Designing a nanobody against a bacterial cupin

The target is a bacterial cupin type-2 domain-containing protein.

Target sequence: MVNDPRIKIERWGSGSNEPLSEAALVKLLERQGYRCTRYTYPAGTYFPEHSHDVDKVDAVLKGRFKISLYGESVILMAGDYIYIPAKTTHSAEVIGNESVVSIDAVK

Starting nanobody, numbered sequentially along the chain: EVQLVESGGGLVQAGGSLRLSCAASGRIDSIVIMGWFRQAPGKERTFVARINWDDDNTYYADSVKGRFTISRDNAKNTVYLQMNSLKPEDTAIYYCAAQYMLSVYNPYYYWGQGTQVTVSS

Modelled complex:
Amino acid sequence: MVNDPRIKIERWGSGSNEPLSEAALVKLLERQGYRCTRYTYPAGTYFPEHSHDVDKVDAVLKGRFKISLYGESVILMAGDYIYIPAKTTHSAEVIGNESVVSIDAVK
Amino acid sequence: EVQLVESGGGLVQAGGSLRLSCAASGRIDSIVIMGWFRQAPGKERTFVARINWDDDNTYYADSVKGRFTISRDNAKNTVYLQMNSLKPEDTAIYYCAAQYMLSVYNPYYYWGQGTQVTVSS
Repeated sequence: MVNDPRIKIERWGSGSNEPLSEAALVKLLERQGYRCTRYTYPAGTYFPEHSHDVDKVDAVLKGRFKISLYGESVILMAGDYIYIPAKTTHSAEVIGNESVVSIDAVK
Repeated sequence: EVQLVESGGGLVQAGGSLRLSCAASGRIDSIVIMGWFRQAPGKERTFVARINWDDDNTYYADSVKGRFTISRDNAKNTVYLQMNSLKPEDTAIYYCAAQYMLSVYNPYYYWGQGTQVTVSS
């Protein structure tokens, strides 16, 4: 459960029966005006606190990706994506035993 | 660059303990995490434990939780893996790893040479 109203998380399939796929998720985000890049992060990977000058989305295709922002943490799994506005300080880490496959979307 | 040297592996009976060490030298101020991975015969290398360089928080694979403890010394240039209640399934080559960031999105790992841990029943 997320307490801060600034945290906006969406989940694949909330209005569609289309199966999750990289192509489908990228297409959804590109329709919103984002440019997408695929990354794979090994288990144990940690991203210290940082921010970006652009709006971005972190979308997960595989694994468990913990994102921390606004003093809270959320765990994204396959089909989850989070909107991170420009200049928002956040950190991230791969949890669990699997690699994370993530789509990084920026405007 | 960083150089990683593991030590402390060996043969131990099930239920026993070992302590692995990993000495880091070079550009240690740029390390994001240090940790341990292991590779059992015929298997892929898998995550064991890590310690975050900025806040010393730790994270463990489920298979070792409660049995293994990762820590680092006061100088923060050596990490340890205390392995208790060892099982034959823990038999593997244990690799020390250091994570760096090439860019905000590009983590990079340096690896040690590995140290063999063998647990006999």

All structures and binding effects described here are computed, not measured.

Step 1. What happens when the starting design, our first reference, takes p.Asn52Met and p.Asp54Met in CDR2 and p.Pro107Tyr in CDR3? Prediction: the swaps greatly impair binding, and the model cannot place the nanobody reliably. Asn52 and Asp54 originally lie against target Tyr46, with Asp54 hydrogen-bonding to it, while Pro107 nestles against target Tyr41, Thr45 and Phe47. Bulkier side chains may crowd either patch.

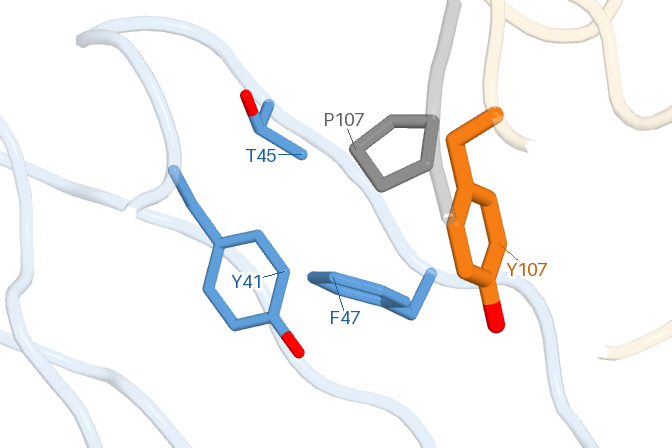
p.Pro107Tyr overlaid on the reference pose, with the old side chain gray, the new one orange, and target Tyr41, Thr45 and Phe47 blue. Dashes in these pictures mark polar contacts in a single prediction; the text counts only contacts that most of the models share.

Step 2. What about p.Pro107Thr alone? Prediction: binding is impaired, with no dependable pose. Proline's ring probably both fits the largely aromatic target patch and holds CDR3 in shape, which threonine cannot reproduce.

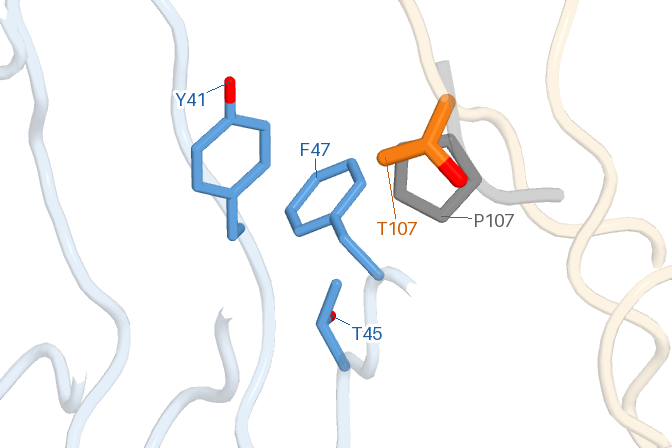
p.Pro107Thr beside target Tyr41, Thr45 and Phe47.

Step 3. How does p.Asp55Asn in CDR2 fare with p.Tyr105Arg and p.Tyr109Phe in CDR3? Prediction: the trio improves binding and becomes the reference. Tyr105 lay against target Tyr39, His52 and Asp104. Arginine keeps the Tyr39 contact, hydrogen-bonds to Tyr41 and forms salt bridges with target Asp58 and Asp104, which may outweigh repulsion from nearby Lys56. Phe109 stays on target Pro42 but loses the hydrogen bond to Thr45. Residue 55 only grazes target Tyr46 in either form.

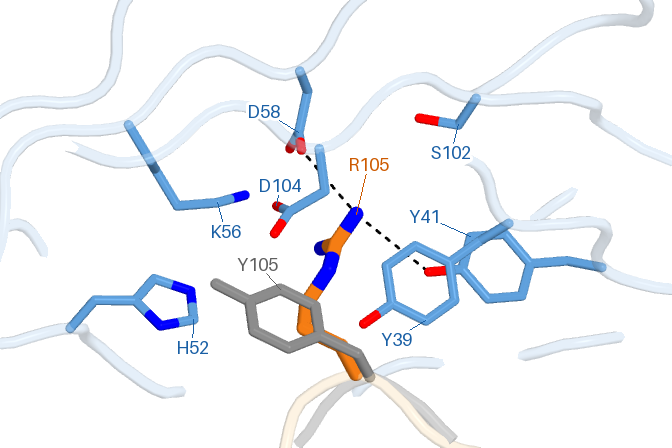
p.Tyr105Arg among target Tyr39, Tyr41, His52, Lys56, Asp58 and Asp104.

Step 4. What follows from p.Tyr59Arg in CDR2, plus p.Arg105Tyr and p.Pro107Arg? Prediction: affinity drops sharply, and no reliable pose emerges. The swaps remove Arg105's salt bridges, the proline ring, and Tyr59, which rests on target Ile95 and hydrogen-bonds to the Gly96 backbone. Any of these losses could contribute.

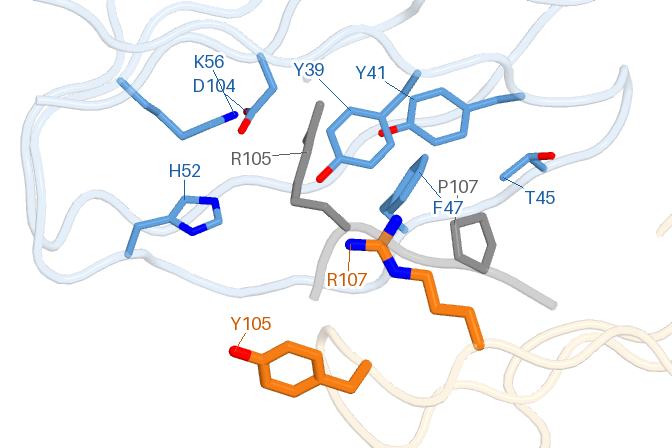
p.Arg105Tyr and p.Pro107Arg overlaid on the reference pose, near target Tyr39, Tyr41, Phe47 and Asp104.

Step 5. And p.Pro107Ile with p.Phe109Asn? Prediction: binding is severely impaired, leaving the pose uncertain. Isoleucine is hydrophobic but lacks proline's backbone constraint, and polar asparagine seems a poor substitute for an aromatic ring against target Pro42.

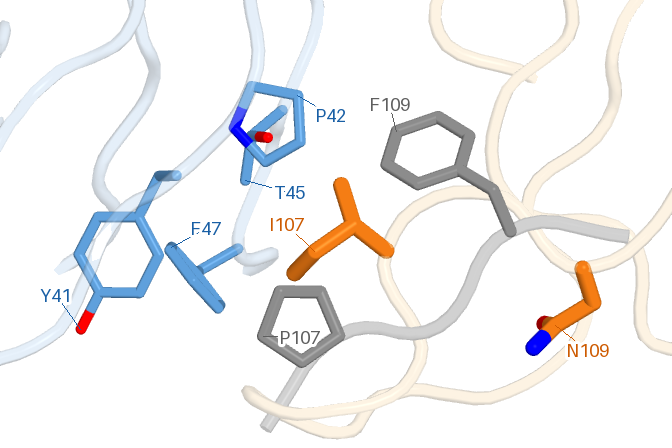
p.Pro107Ile and p.Phe109Asn with target Tyr41, Pro42, Thr45 and Phe47.

Step 6. What do p.Met101Leu and p.Val104Pro do in CDR3? Prediction: together they enhance affinity, giving a new reference. Leucine lies against target Phe47, as methionine did. Proline gives up valine's contacts with target His50 and His52 and merely brushes Phe47. The contacts do not explain the gain, though both new residues are less flexible and might steady the loop.

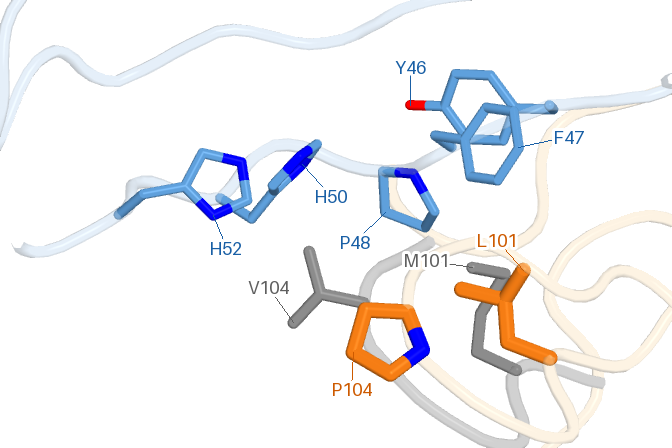
p.Met101Leu and p.Val104Pro near target Phe47, His50 and His52.

Step 7. How does the reversion p.Phe109Tyr fare? Prediction: it reduces affinity, so Phe109 stays. Tyrosine keeps the contact with target Pro42 and restores the hydrogen bond to Thr45. Elsewhere, binder Val32, Phe47 and Arg50 gain contacts with target Tyr46, Ala43 and Gly44, respectively. None of this explains the decline; perhaps the hydrogen bond does not repay the cost of taking the hydroxyl out of water.

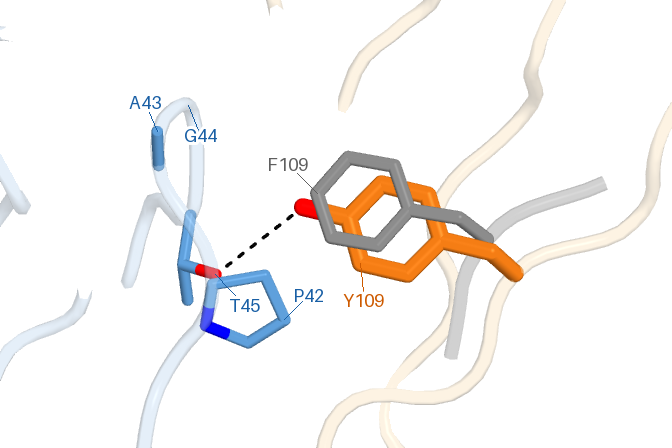
p.Phe109Tyr beside target Pro42, Ala43, Gly44 and Thr45.

Step 8. What comes of p.Pro104Val with p.Arg105Gln? Prediction: the pair impairs binding and is dropped. Valine only skims target Phe47, His50 and His52. Glutamine still touches target Tyr39 and hydrogen-bonds to Tyr41 in place of His52, but it cannot make arginine's salt bridge with target Asp104. The lost charge is a plausible cause, as is the lost proline.

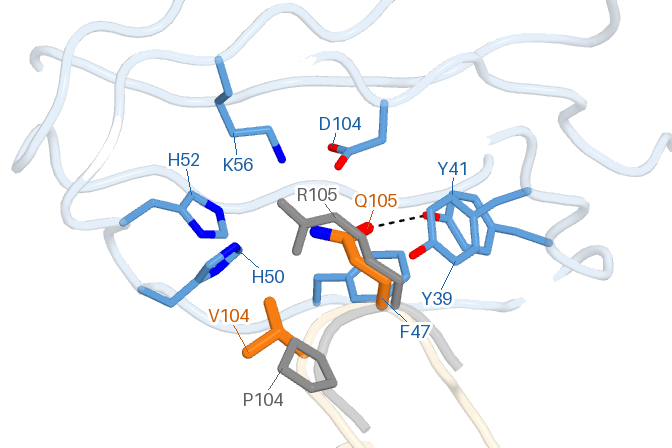
p.Arg105Gln and p.Pro104Val near target Tyr39, Tyr41, His52 and Asp104.

Step 9. What if p.Tyr59Glu, p.Leu101Asn and p.Phe109Tyr come together? Prediction: affinity falls steeply, and the nanobody sits differently. Glu59 and Asn101 make no lasting contact, while residue 109 moves from target Pro42 to Thr45 and the Tyr46 backbone. Smaller polar groups probably cannot replace the hydrophobic packing on target Ile95 and Phe47.

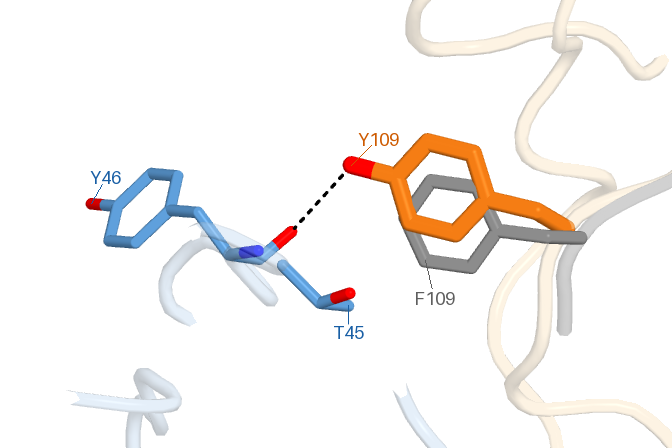
p.Phe109Tyr near target Thr45 and Tyr46, with the old binder overlaid on the new pose.

Step 10. What is the effect of p.Ile33Ala in CDR1? Prediction: this swap improves binding and joins the reference. Alanine still touches target Tyr46, and binder Arg50 now also lies against that ring and hydrogen-bonds to the target's Gly44 backbone. The smaller side chain may leave Arg50 room to settle.

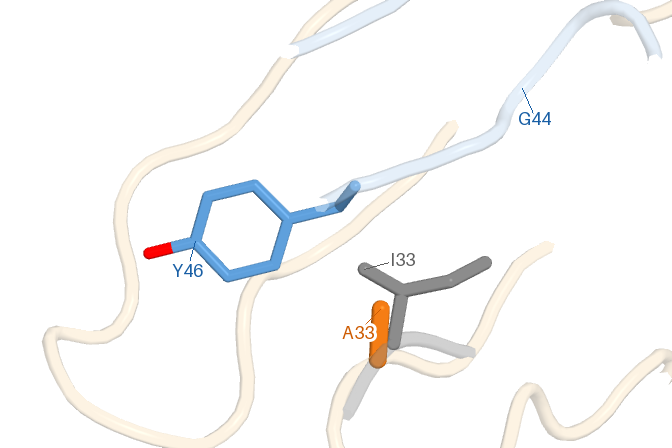
p.Ile33Ala beside target Gly44 and Tyr46.

Step 11. How do p.Asn52Tyr, p.Gln99Ser in CDR3 and p.Phe109Tyr combine? Prediction: they strongly reduce affinity, and no trustworthy pose is found. Asn52 and Gln99 both touch target Tyr46 in the reference. Tyrosine may be too large at 52 and serine too short at 99, while Tyr109 was already unfavorable alone.

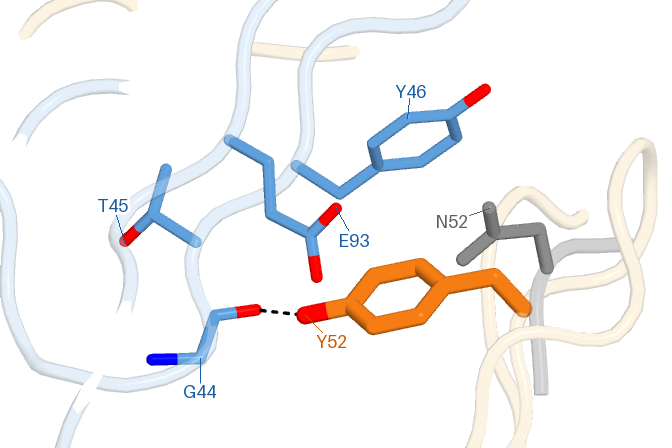
p.Asn52Tyr with target Gly44, Thr45, Tyr46 and Glu93.

Step 12. What about p.Asn52Val and p.Pro107Gly? Prediction: binding is greatly impaired. Valine maintains contact with target Tyr46, but glycine, having no side chain, vacates the Tyr41, Thr45 and Phe47 patch. Binder Pro104 reaches target His50 and His52, yet Arg50 and the framework's Phe47 lose their hydrogen bonds to target Gly44 and Asn97. A looser CDR3 may unsettle the wider interface.

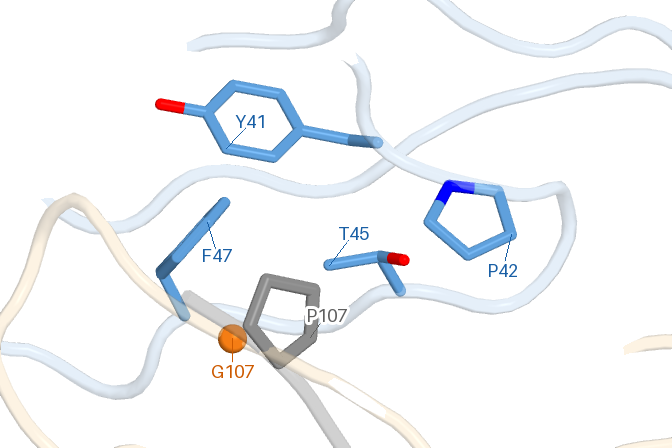
p.Pro107Gly near target Tyr41, Pro42, Thr45 and Phe47.

Step 13. What do the CDR3 swaps p.Gln99Leu, p.Tyr100Lys and p.Tyr108Lys bring? Prediction: affinity is enhanced, and all three enter the reference. Leucine trades glutamine's hydrogen bond to the target's Tyr46 backbone for packing across Thr45 and Tyr46. Binder Phe109 gains contact with target Gly44, while Ala33 eases away from Tyr46 and Arg50 loses its packing on Glu93. Positions 100 and 108 have no stable target contact before or after. Leucine's nonpolar fit may help, but indirect effects of the lysines cannot be excluded.

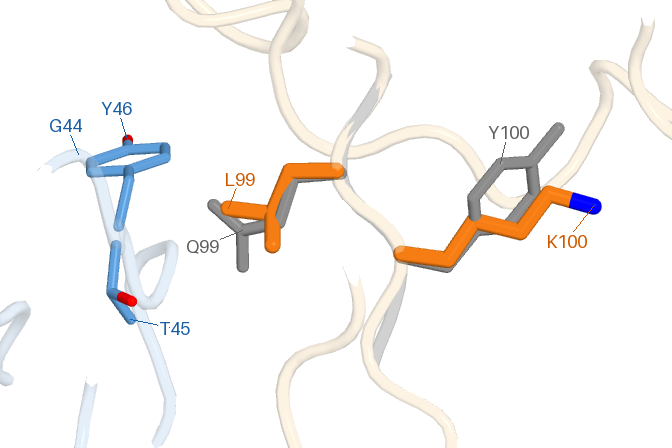
p.Gln99Leu and p.Tyr100Lys with target Gly44, Thr45 and Tyr46.

Step 14. How does CDR2 respond to p.Arg50Ser and p.Asp54Leu? Prediction: the pair sharply reduces affinity, and the placement becomes unreliable. Arg50 links the target's Gly44 backbone, Tyr46 ring and Glu93 carboxylate, likely beyond the reach of short, neutral serine. Leucine's side chain also cannot supply Asp54's hydrogen bond to Tyr46.

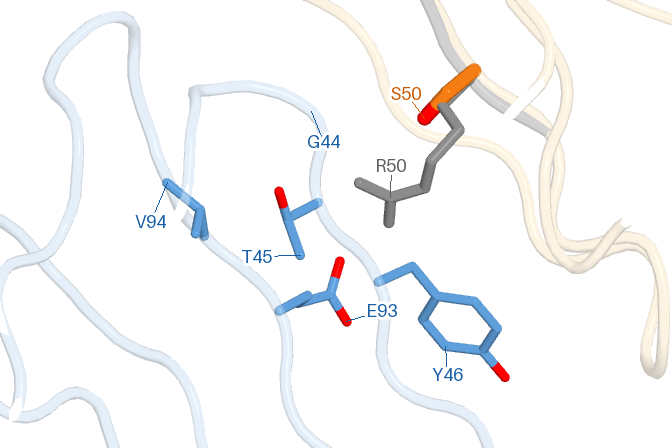
p.Arg50Ser overlaid on the reference pose, near target Gly44, Tyr46 and Glu93.

Step 15. What results from p.Asn52Lys, p.Pro104Gly and p.Arg105Gln? Prediction: binding is heavily impaired. Lys52 stays on target Tyr46 and adds a salt bridge to Glu93, but binder Arg50 loses its hold on Gly44 and Tyr46, perhaps through competition between the positive side chains. Gly104 and Gln105 keep no persistent contact, so the salt bridge to target Asp104 goes too.

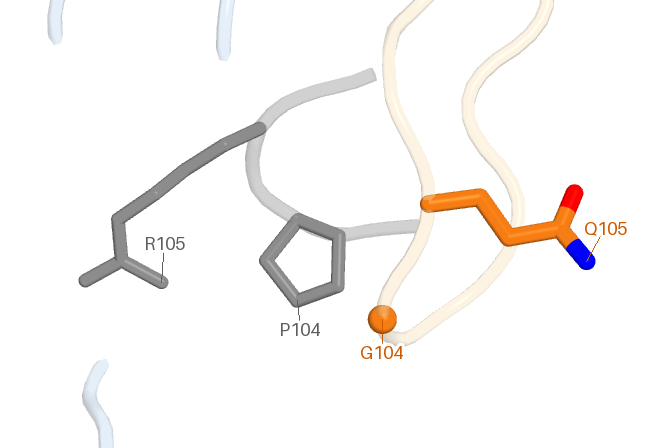
p.Arg105Gln and p.Pro104Gly, with the old binder overlaid on the new pose and no target residue close enough to draw.

Step 16. What happens with p.Tyr59Trp, p.Leu101Gly and p.Pro104Ile? Prediction: affinity is greatly reduced. Tryptophan still covers target Ile95 but lacks the hydrogen bond to Gly96. Gly101 lets go of target Phe47, although Ile104 now meets both that ring and His50. Binder Pro107 also loses target Tyr41. Replacing leucine and proline may make CDR3 too mobile for the new packing to compensate.

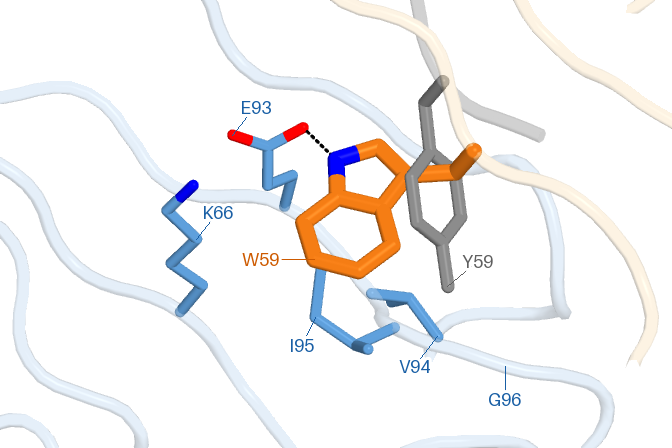
p.Tyr59Trp beside target Glu93, Val94, Ile95 and Gly96.

Step 17. How do p.Ala33Lys, p.Asp54Thr and p.Asn55Gly fare? Prediction: they severely impair binding, with no convincing pose. All three positions border target Tyr46. Lysine may crowd the space that alanine opened and repel binder Arg50, while threonine may miss Asp54's hydrogen bond.

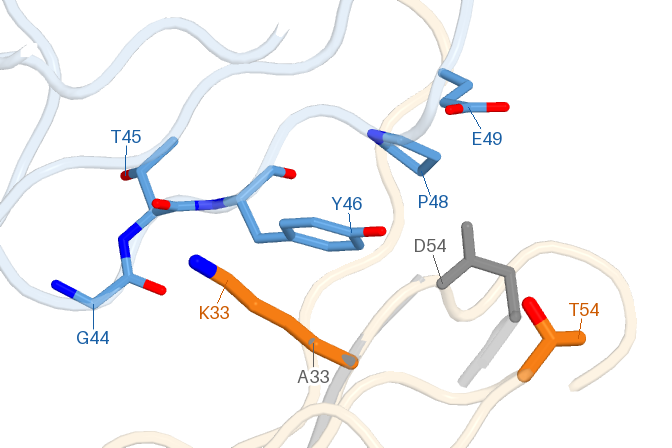
p.Ala33Lys and p.Asp54Thr overlaid on the reference pose, near target Gly44, Tyr46 and Pro48.

The best design is the reference from step 13, carrying the swaps of steps 3, 6, 10 and 13. It is predicted to bind far better than the starting nanobody, with a confidently modelled interface.

Final sequence: EVQLVESGGGLVQAGGSLRLSCAASGRIDSIVAMGWFRQAPGKERTFVARINWDNDNTYYADSVKGRFTISRDNAKNTVYLQMNSLKPEDTAIYYCAALKLLSPRNPKFYWGQGTQVTVSS

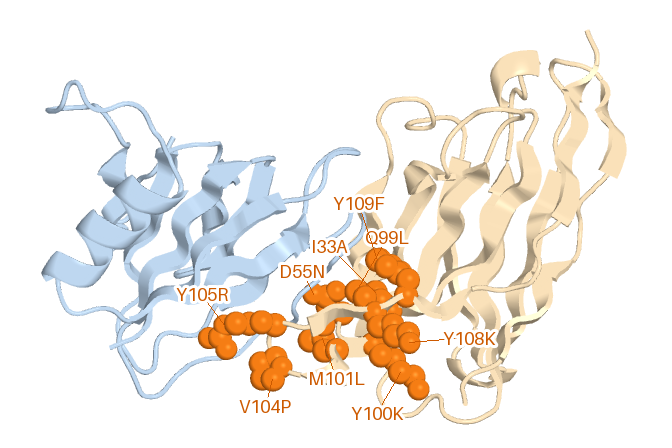
The final complex, with the target pale blue, the binder pale orange, and side chains that differ from the start as orange spheres.

The predictions favor a binder that wraps the target loop from Pro42 to Pro48. Around target Tyr46, they favor a small residue at binder position 33, with Asn52 and hydrogen-bonding Asp54 retained. Along the loop, they favor nonpolar side chains: Leu99 on target Thr45 and Tyr46, Leu101 on Phe47, Pro107 on Tyr41, Thr45 and Phe47, and Phe109 on Pro42. Binder Pro104 may help through loop shape.

On the flanks, the favored design pairs binder Arg50 with target Glu93 and Arg105 with target Asp104, while Tyr59 supplies a ring for target Ile95 and a hydrogen bond for Gly96. The predictions argue against replacing Pro107 or restoring tyrosine at 109. Less certainly, since those swaps came in groups, they also discourage removing either arginine, adding bulk at 33, 52 or 54, and putting glycine in the CDR3 positions that face the target.